Antibody changes at the interface with a CdiI immunity protein

The target was a CdiI immunity protein domain-containing protein from Bacteroidales. Its site was a largely helical surface bordered by loops, and the binder was an antibody Fv.

Target sequence: MNSDLLFYLFNDFIGGADDDNLSMKYLNLDLNDSCSLRKFICDEIKPFFEAHFSLAQKEELYAFLLKLESGEIKLDVNEFENQLFPFNTPNNLHGFYKIIRNVLYE

Starting antibody: VH: EVQLVESGGGLVQPGGSLRLSCAASGYTFGYRDIHWVRQAPGKGLEWVGYNVAGVDYSNYNEKFKGRFTISSDKSKNTAYLQMNSLRAEDTAVYYCSRESIYGALDYWGQGTLVTVSS VL: DIQMTQSPSSLSASVGDRVTITCRASQAINNELAWYQQKPGKAPKLLIYSASSLQTGVPSRFSGSGSGTDFTLTISSLQPEDFATYYCQEYYSLQWTFGQGTKVEIK

Predicted structure:
Amino acid sequence: MNSDLLFYLFNDFIGGADDDNLSMKYLNLDLNDSCSLRKFICDEIKPFFEAHFSLAQKEELYAFLLKLESGEIKLDVNEFENQLFPFNTPNNLHGFYKIIRNVLYE
Amino acid sequence: EVQLVESGGGLVQPGGSLRLSCAASGYTFGYRDIHWVRQAPGKGLEWVGYNVAGVDYSNYNEKFKGRFTISSDKSKNTAYLQMNSLRAEDTAVYYCSRESIYGALDYWGQGTLVTVSS
Amino acid sequence: DIQMTQSPSSLSASVGDRVTITCRASQAINNELAWYQQKPGKAPKLLIYSASSLQTGVPSRFSGSGSGTDFTLTISSLQPEDFATYYCQEYYSLQWTFGQGTKVEIK
């Protein structure tokens, strides 16, 4: 399972109550709001993805996102919440994965 | 340049079947979803649905569920609209269109006409 | 399902006129609304996405506004090539819906 790559996209936001300025900026981010999510992925996640993912990792994440979108595999919500992100856990997971794919892959 | 080209339209009798093709080029097929939209003569635009290329996921306008199937073949950069149990009211120009990163439909084919008539 | 209602269904205007077309959603769709232009015999063309963002290559006389349920497309100074039918479309829901269209005709 490649959930580690999915969470790696958000590496700068993983933390157990760490109080850096970047995490504080996004405390009120609602990942269920598609417009906010697109902007967040564009502004913060895409630059990290381009800088830190190898071609092989990009292809692995792409295949994993497709499996999540189809429901072939399901992300454990507890696994997401255990990352201690500053933002909420989305409840429209299909839309969440679709937006990540749309923004990161051109 | 991004291009979408529909084909497979024509005359078909009521109760018949027809498969439309949408050949895509100019981008990595599958990174963007292909939607089907139809327009009956003199009428407005009607969303038909889309498919996520490479996996078994499609989303349809409920009006067509059970009669229409959307699929794709990544090796051919082609999306398909399979239409079964066709009726006169299915007579329309059928467009394929690409979803942008913002969700709107940014590139459109020129459409292919389906006529359902005895 | 979200219903999208355009007003007016048609209008007549002269070159140089300011034209305003409205679109109302039956429930809130945030800003997930697009506007398309369609000329006879042609495919639709995207004008506006995200309610107010101008698609690349679209003239600046086109603008969009609104959020929630009420949206407006404005053409500030109508040109001869702008006589067409205009459609709004929501992409917020899982059941994408177009408005019924607004035909802009030469007076």

Antibody residues carry HC for the heavy chain or LC for the light chain, and numbering is sequential along each chain. All structures and outcomes here were computed, and none was tested by experiment.

In the starting model, HC Asp33 formed salt bridges with target Lys98 and Arg101, HC Glu99 with target Lys98, and LC Glu32 with target Arg38. HC Tyr31 lay against target Tyr62, Tyr105 and Glu106. Each mutant was compared with the parent sequence, meaning the best design up to that point, and its changes were carried forward only if it improved on that design.

1. Carrying LC Glu32Gln, the antibody was predicted to bind more weakly than the parent sequence. This CDR-L1 glutamate had paired with target Arg38, hydrogen-bonded to target Ser34 and rested on target Cys35, whereas neutral glutamine only grazed the surface. The pose also shifted, bringing HC Asp33 near the like charge of target Glu69. Both effects may have contributed.

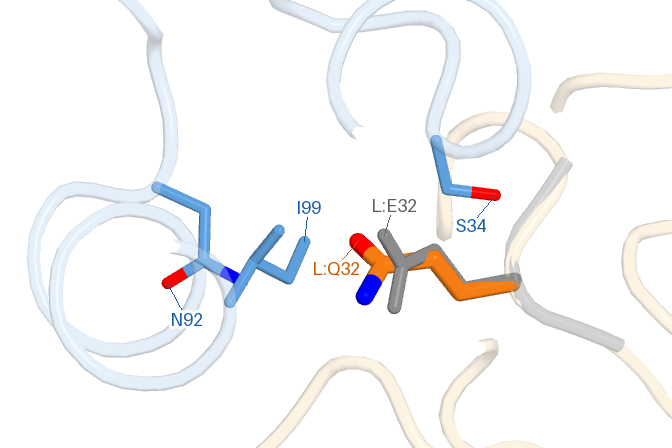
LC Glu32Gln beside target Ser34, Asn92 and Ile99, with the old side chain gray, the new one orange and target residues blue. Here and below, any dashes link polar atoms that lie close in one sampled model; the discussion ignores those that don't recur across predictions.

2. LC Tyr91Asn left the modelled hold on the target tighter. The CDR-L3 tyrosine had made no stable contact, and asparagine merely brushed target Arg38. The benefit probably came from a shift in pose, which brought LC Asn30 against target Asn32 and LC Tyr92 against target Asn92, although some HC contacts were lost. This mutant became the parent sequence.

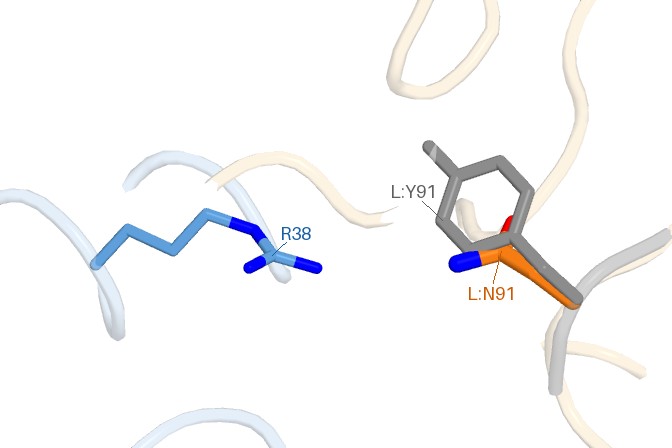
LC Tyr91Asn beside target Arg38.

3. Together, HC Tyr50Ser in CDR-H2 and LC Tyr92His in CDR-L3 weakened predicted binding. LC Tyr92 had packed against target Asn92 and used its backbone to hydrogen-bond with target Asn92 and His94, while HC Tyr50 had skimmed target Glu69 and Lys98. Neither smaller replacement kept a lasting contact. The LC loss looked larger, but the changes were not tested separately.

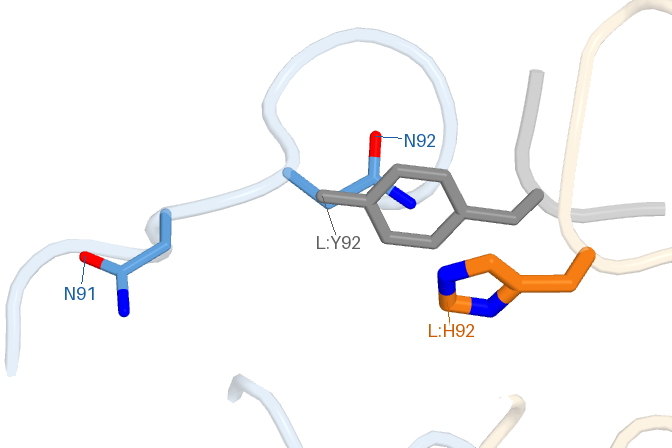
LC Tyr92His beside target Asn91 and Asn92.

4. When the mutant with HC Asp33Glu and LC Glu32Thr was assessed, it was predicted to bind far less strongly than the parent sequence. The longer acid in CDR-H1 kept the salt bridge to target Arg101, lost that to target Lys98 and approached target Glu69. Threonine gave up the links to target Ser34 and Arg38. Disrupting charge pairs on both chains plausibly explained the large drop.

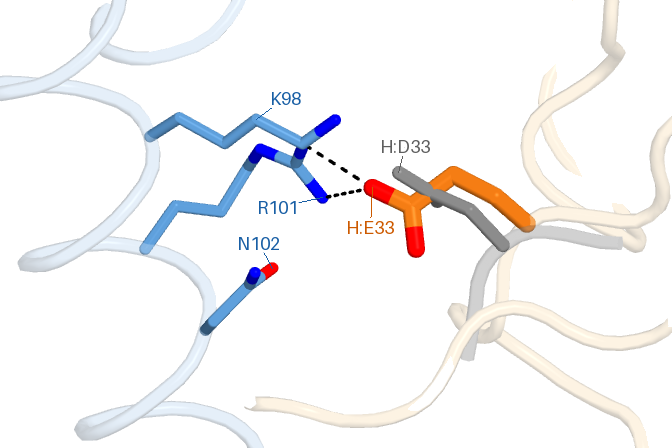
HC Asp33Glu beside target Lys98, Arg101 and Asn102.

5. Computed affinity following HC Asp33Phe and HC Gly103Leu turned out far lower. The aspartate had bridged target Lys98 and Arg101, and the CDR-H3 glycine had lightly touched target Arg38. The mutant could not be placed reliably, so its contacts were unknown. Phenylalanine cannot form salt bridges and leucine may have crowded its loop, so either could have been responsible.

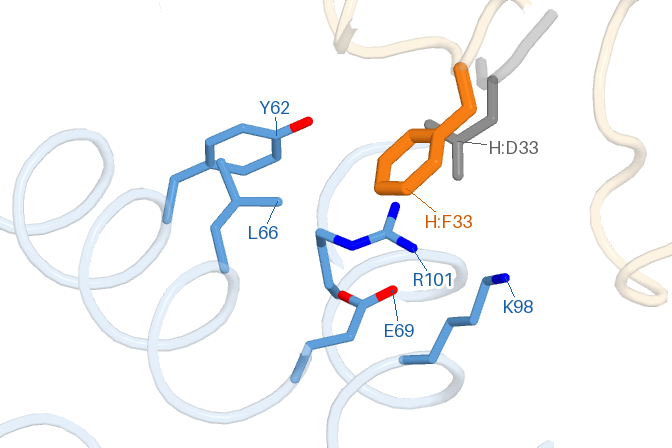
HC Asp33Phe with target Tyr62, Leu66, Glu69, Lys98 and Arg101.

6. With HC Tyr102Ile and LC Asn31Asp, the antibody formed a stronger predicted interaction than the parent sequence. Isoleucine preserved a backbone hydrogen bond to target Arg38. Where asparagine had hardly engaged, aspartate packed against target Asp33 and Ser34 and hydrogen-bonded to that serine's side chain and backbone. LC Ser50 also bonded to the serine, while LC Glu32 left target Ser34 and Arg38 for target Asn92. The new bonds apparently outweighed the lost salt bridge and the like charge of target Asp33. Both changes were kept.

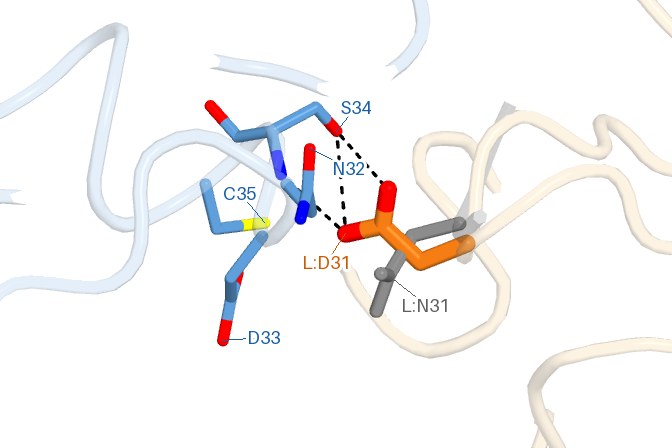
LC Asn31Asp beside target Asn32, Asp33, Ser34 and Cys35.

7. HC Tyr50Glu with LC Leu94Phe left the predicted grip looser. Glutamate turned a faint contact with target Lys98 into a salt bridge, and phenylalanine lay against target His94 as leucine had. However, HC Val52 parted from target Tyr62, and LC Tyr92 lost its backbone bond to target His94. The extra charge pair seemingly could not offset these losses.

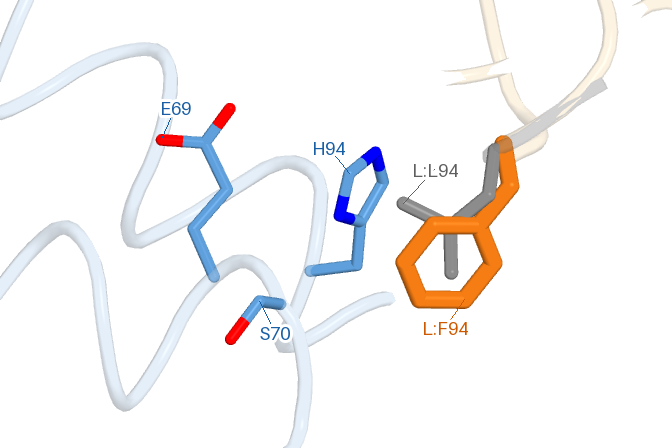
LC Leu94Phe beside target Glu69, Ser70 and His94.

8. LC Asp31Glu in CDR-L1 and LC Ser53Asn in CDR-L2 greatly weakened modelled binding. Glutamate lost the aspartate's packing and its hydrogen bonds to target Ser34, yet stayed near the negative target Asp33. Other LC bonds to target Asn91, Asn92 and His94 also disappeared. LC position 53 only grazed target Cys35 before and after, which suggested that the acid's extra length was the main problem.

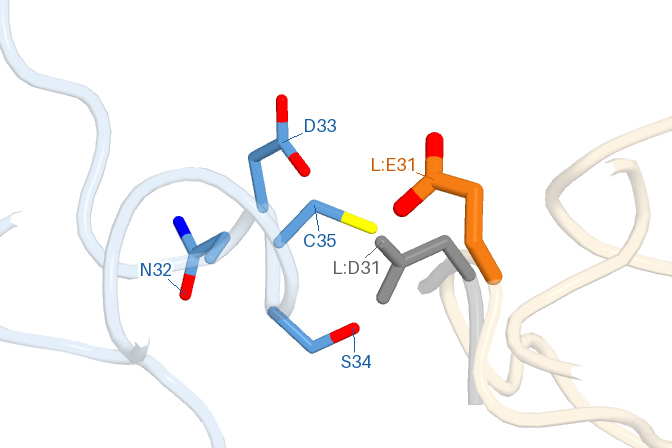
LC Asp31Glu beside target Asn32, Asp33, Ser34 and Cys35.

9. On assessment, the LC Ser93Arg mutant was expected to bind less strongly than the parent sequence. Serine had scarcely met target His94, and arginine added only a glancing contact with target Asn92. Its neighbours LC Tyr92 and LC Leu94 lost their contacts with target His94, and HC Val52 left target Tyr62. The bulky side chain probably unsettled CDR-L3.

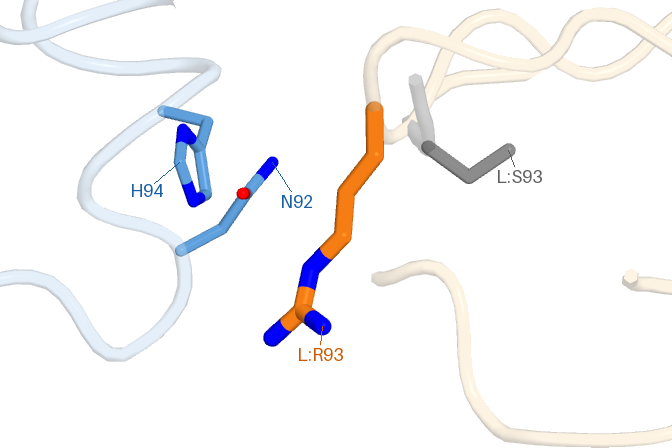
LC Ser93Arg beside target Asn92 and His94.

10. Predicted affinity after HC Ile101Ala and the reversion LC Asp31Asn came out lower. Alanine retained the CDR-H3 backbone bond to target Arg38 but lost the packing against target Asn102. Asparagine still hydrogen-bonded to target Ser34 and also bonded to target Asp33, though LC Glu32 released target Asn92. The missing bulk in CDR-H3 was a plausible cause, but it was not isolated.

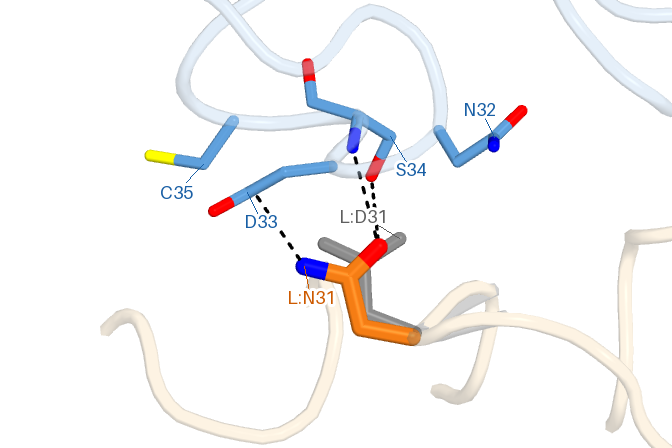
LC Asp31Asn beside target Asn32, Asp33, Ser34 and Cys35.

11. Bearing HC Tyr31Phe and LC Glu32Gly, the antibody formed a weaker computed interaction than the parent sequence. Phenylalanine kept the contact with target Tyr62 but not those with target Tyr105 and Glu106, hinting that the hydroxyl helped engage the end of the target chain. Glycine removed the hydrogen bond to target Asn92, and LC Asp31 no longer rested on target Asp33.

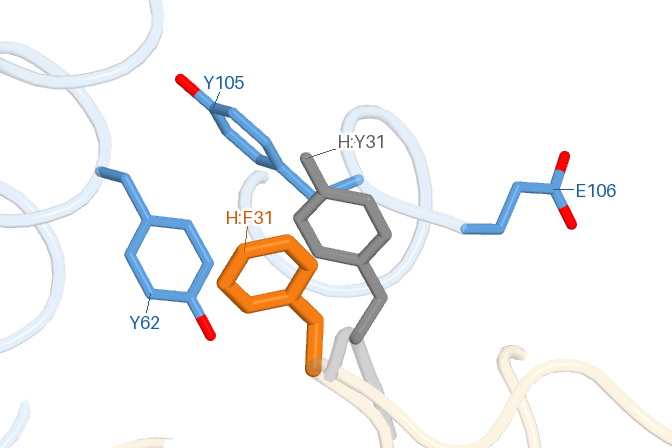
HC Tyr31Phe beside target Tyr62, Tyr105 and Glu106.

12. HC Tyr57Ile with LC Asp31Glu left the modelled hold far looser. In CDR-H2, isoleucine lay against target Leu66, whereas tyrosine had met target Ser70. Glutamate again forfeited the bonds to target Ser34 while remaining near target Asp33, and LC bonds to target Asn91 and Asn92 broke, although other contacts formed. A second large drop with this glutamate strengthened the inference that it was too long.

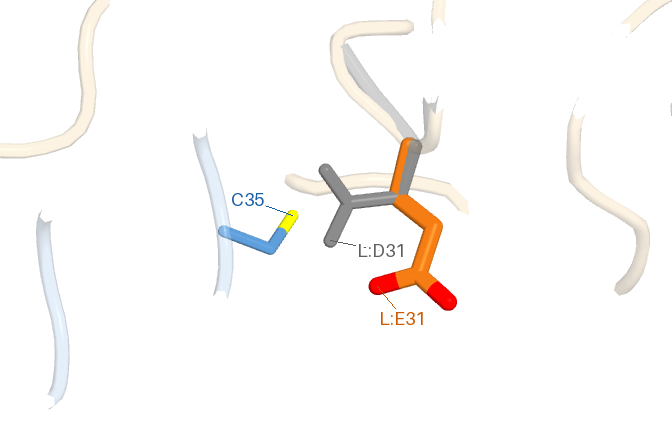
LC Asp31Glu beside target Cys35.

13. HC Val52Arg in CDR-H2 and LC Ser50Asp in CDR-L2 sharply weakened predicted binding. Valine had packed against target Tyr62 and Leu66. Arginine lost the first contact and gained a salt bridge to target Glu69, but came near the positive target Arg101. Aspartate traded a hydrogen bond to target Ser34 for a salt bridge to target Arg38. Repulsion and the cost of stripping water from two new charges may have exceeded the gains.

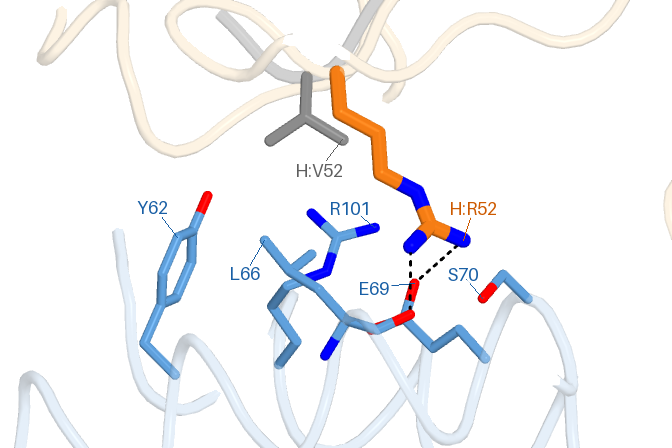
HC Val52Arg beside target Tyr62, Leu66, Glu69, Ser70 and Arg101.

14. Binding was next assessed for HC Gly30Lys with HC Gly54Leu, and this mutant was predicted to bind more strongly than the parent sequence. Neither glycine had been in stable contact. Lysine reached from CDR-H1 to form a salt bridge with target Glu59, and leucine in CDR-H2 settled against target Tyr62. HC Val52 gained packing against target Arg101, while HC Asp33 released target Lys98 and HC Tyr57 left target Ser70. Either new side chain could have supplied the benefit, and both were kept.

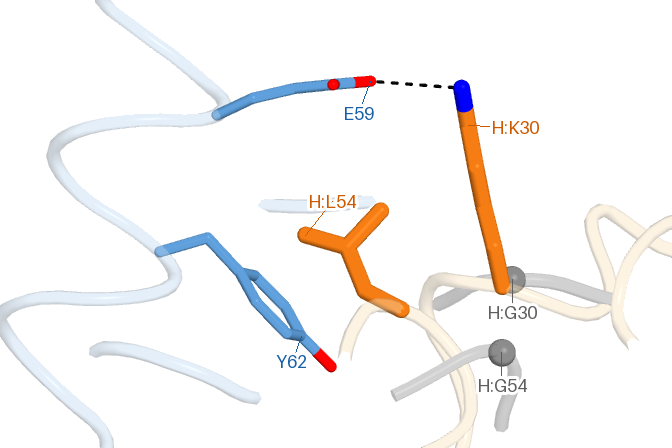
HC Gly54Leu and HC Gly30Lys beside target Glu59 and Tyr62.

15. Modelled affinity following HC Glu99Leu turned out lower. The CDR-H3 glutamate had made a salt bridge to target Lys98 and a hydrogen bond to target Asn102, whereas leucine only leaned on that asparagine. HC Ser100 gained a backbone bond to it, but LC Tyr92 lost one to target His94. This polar patch appeared to favor an acid over a hydrocarbon of similar size.

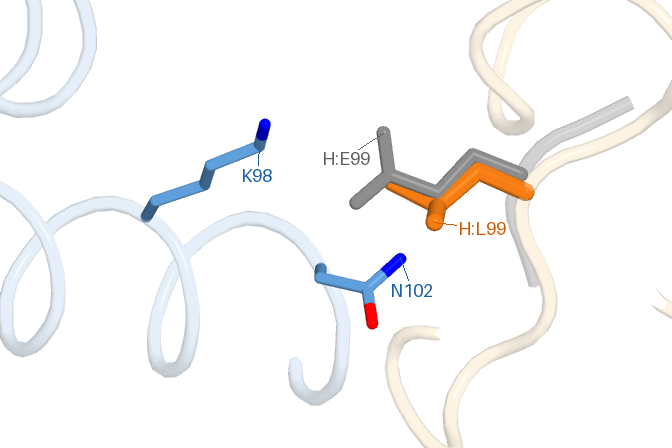
HC Glu99Leu beside target Lys98 and Asn102.

16. Carrying both HC Glu99Leu and HC Ile101Arg, the antibody formed a far weaker predicted interaction than the parent sequence. Leucine lost the same polar bonds as before. Arginine kept the backbone bond to target Arg38 and bonded to the backbone of target Val103, but gave up packing against target Asn102 and Val103 and approached target Lys46. Since leucine alone had cost less, arginine probably added harm through lost packing and charge repulsion.

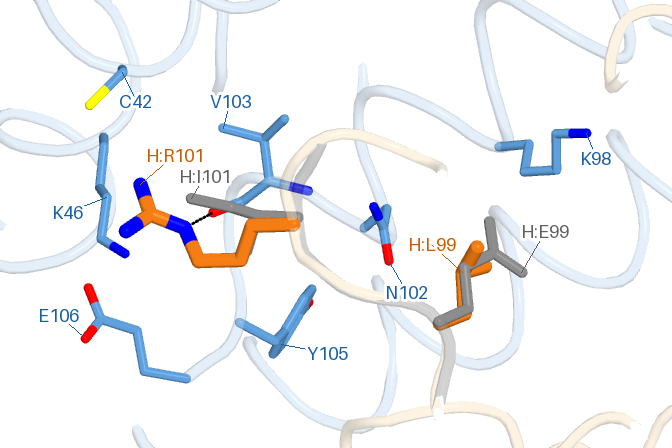
HC Ile101Arg and HC Glu99Leu among target residues including Lys46, Lys98, Asn102 and Val103.

17. HC Lys30Ile with HC Asp33Glu left the computed hold looser. Isoleucine lost the salt bridge to target Glu59 and only brushed target Tyr62. Glutamate paired with target Lys98 as well as target Arg101, but again sat near target Glu69, and surrounding HC contacts were rearranged. The missing lysine and the nearby like charge could each have contributed.

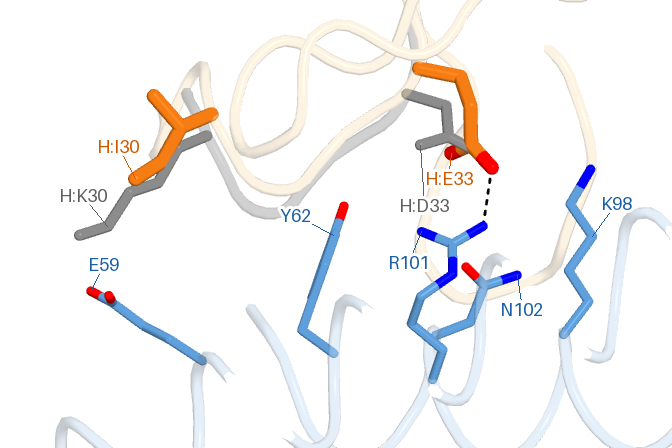
HC Asp33Glu and HC Lys30Ile with target Glu59, Tyr62, Lys98, Arg101 and Asn102.

The best design was mutant 14, which combined HC Gly30Lys, Gly54Leu and Tyr102Ile with LC Asn31Asp and Tyr91Asn. It was predicted to bind far better than the starting antibody, and its interface was modelled with confidence.

Final antibody: VH: EVQLVESGGGLVQPGGSLRLSCAASGYTFKYRDIHWVRQAPGKGLEWVGYNVALVDYSNYNEKFKGRFTISSDKSKNTAYLQMNSLRAEDTAVYYCSRESIIGALDYWGQGTLVTVSS VL: DIQMTQSPSSLSASVGDRVTITCRASQAINDELAWYQQKPGKAPKLLIYSASSLQTGVPSRFSGSGSGTDFTLTISSLQPEDFATYYCQENYSLQWTFGQGTKVEIK

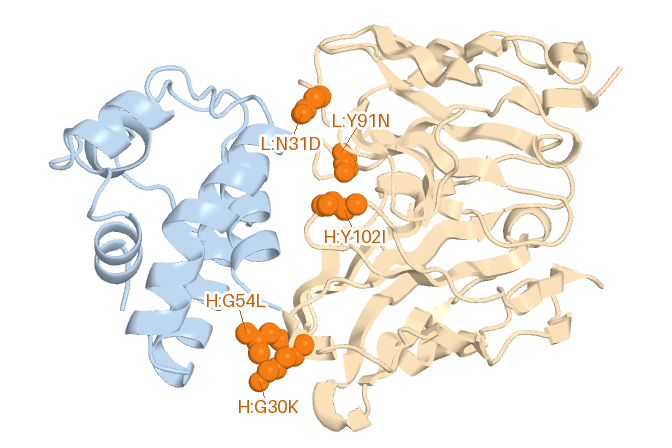
The whole final complex, with the target pale blue, the antibody pale orange and side chains that differ from the start as orange spheres.

On the heavy chain, the predictions favored acids facing the target's basic patch: a short aspartate at HC 33 for target Arg101 and glutamate at HC 99 for target Lys98. They also favored lysine at HC 30 opposite target Glu59, and aliphatic side chains at HC 52 and HC 54 against target Tyr62. Tyrosine at HC 31 and isoleucine at HC 101 supplied packing near the end of the target chain.

On the light chain, they favored aspartate at LC 31 for hydrogen bonds to target Ser34, with glutamate retained at LC 32. Asparagine at LC 91 seemed to help indirectly, letting LC Tyr92, Ser93 and Leu94 lie along target Asn92 and His94.

The predictions argued against lengthening either key aspartate, shrinking side chains that packed against the target, replacing HC Tyr50 with serine or glutamate, and placing arginine at HC 52, HC 101 or LC 93. New salt bridges did not ensure better predicted binding when existing packing was lost. Many of these preferences came from paired changes, so they were less certain than those tested alone.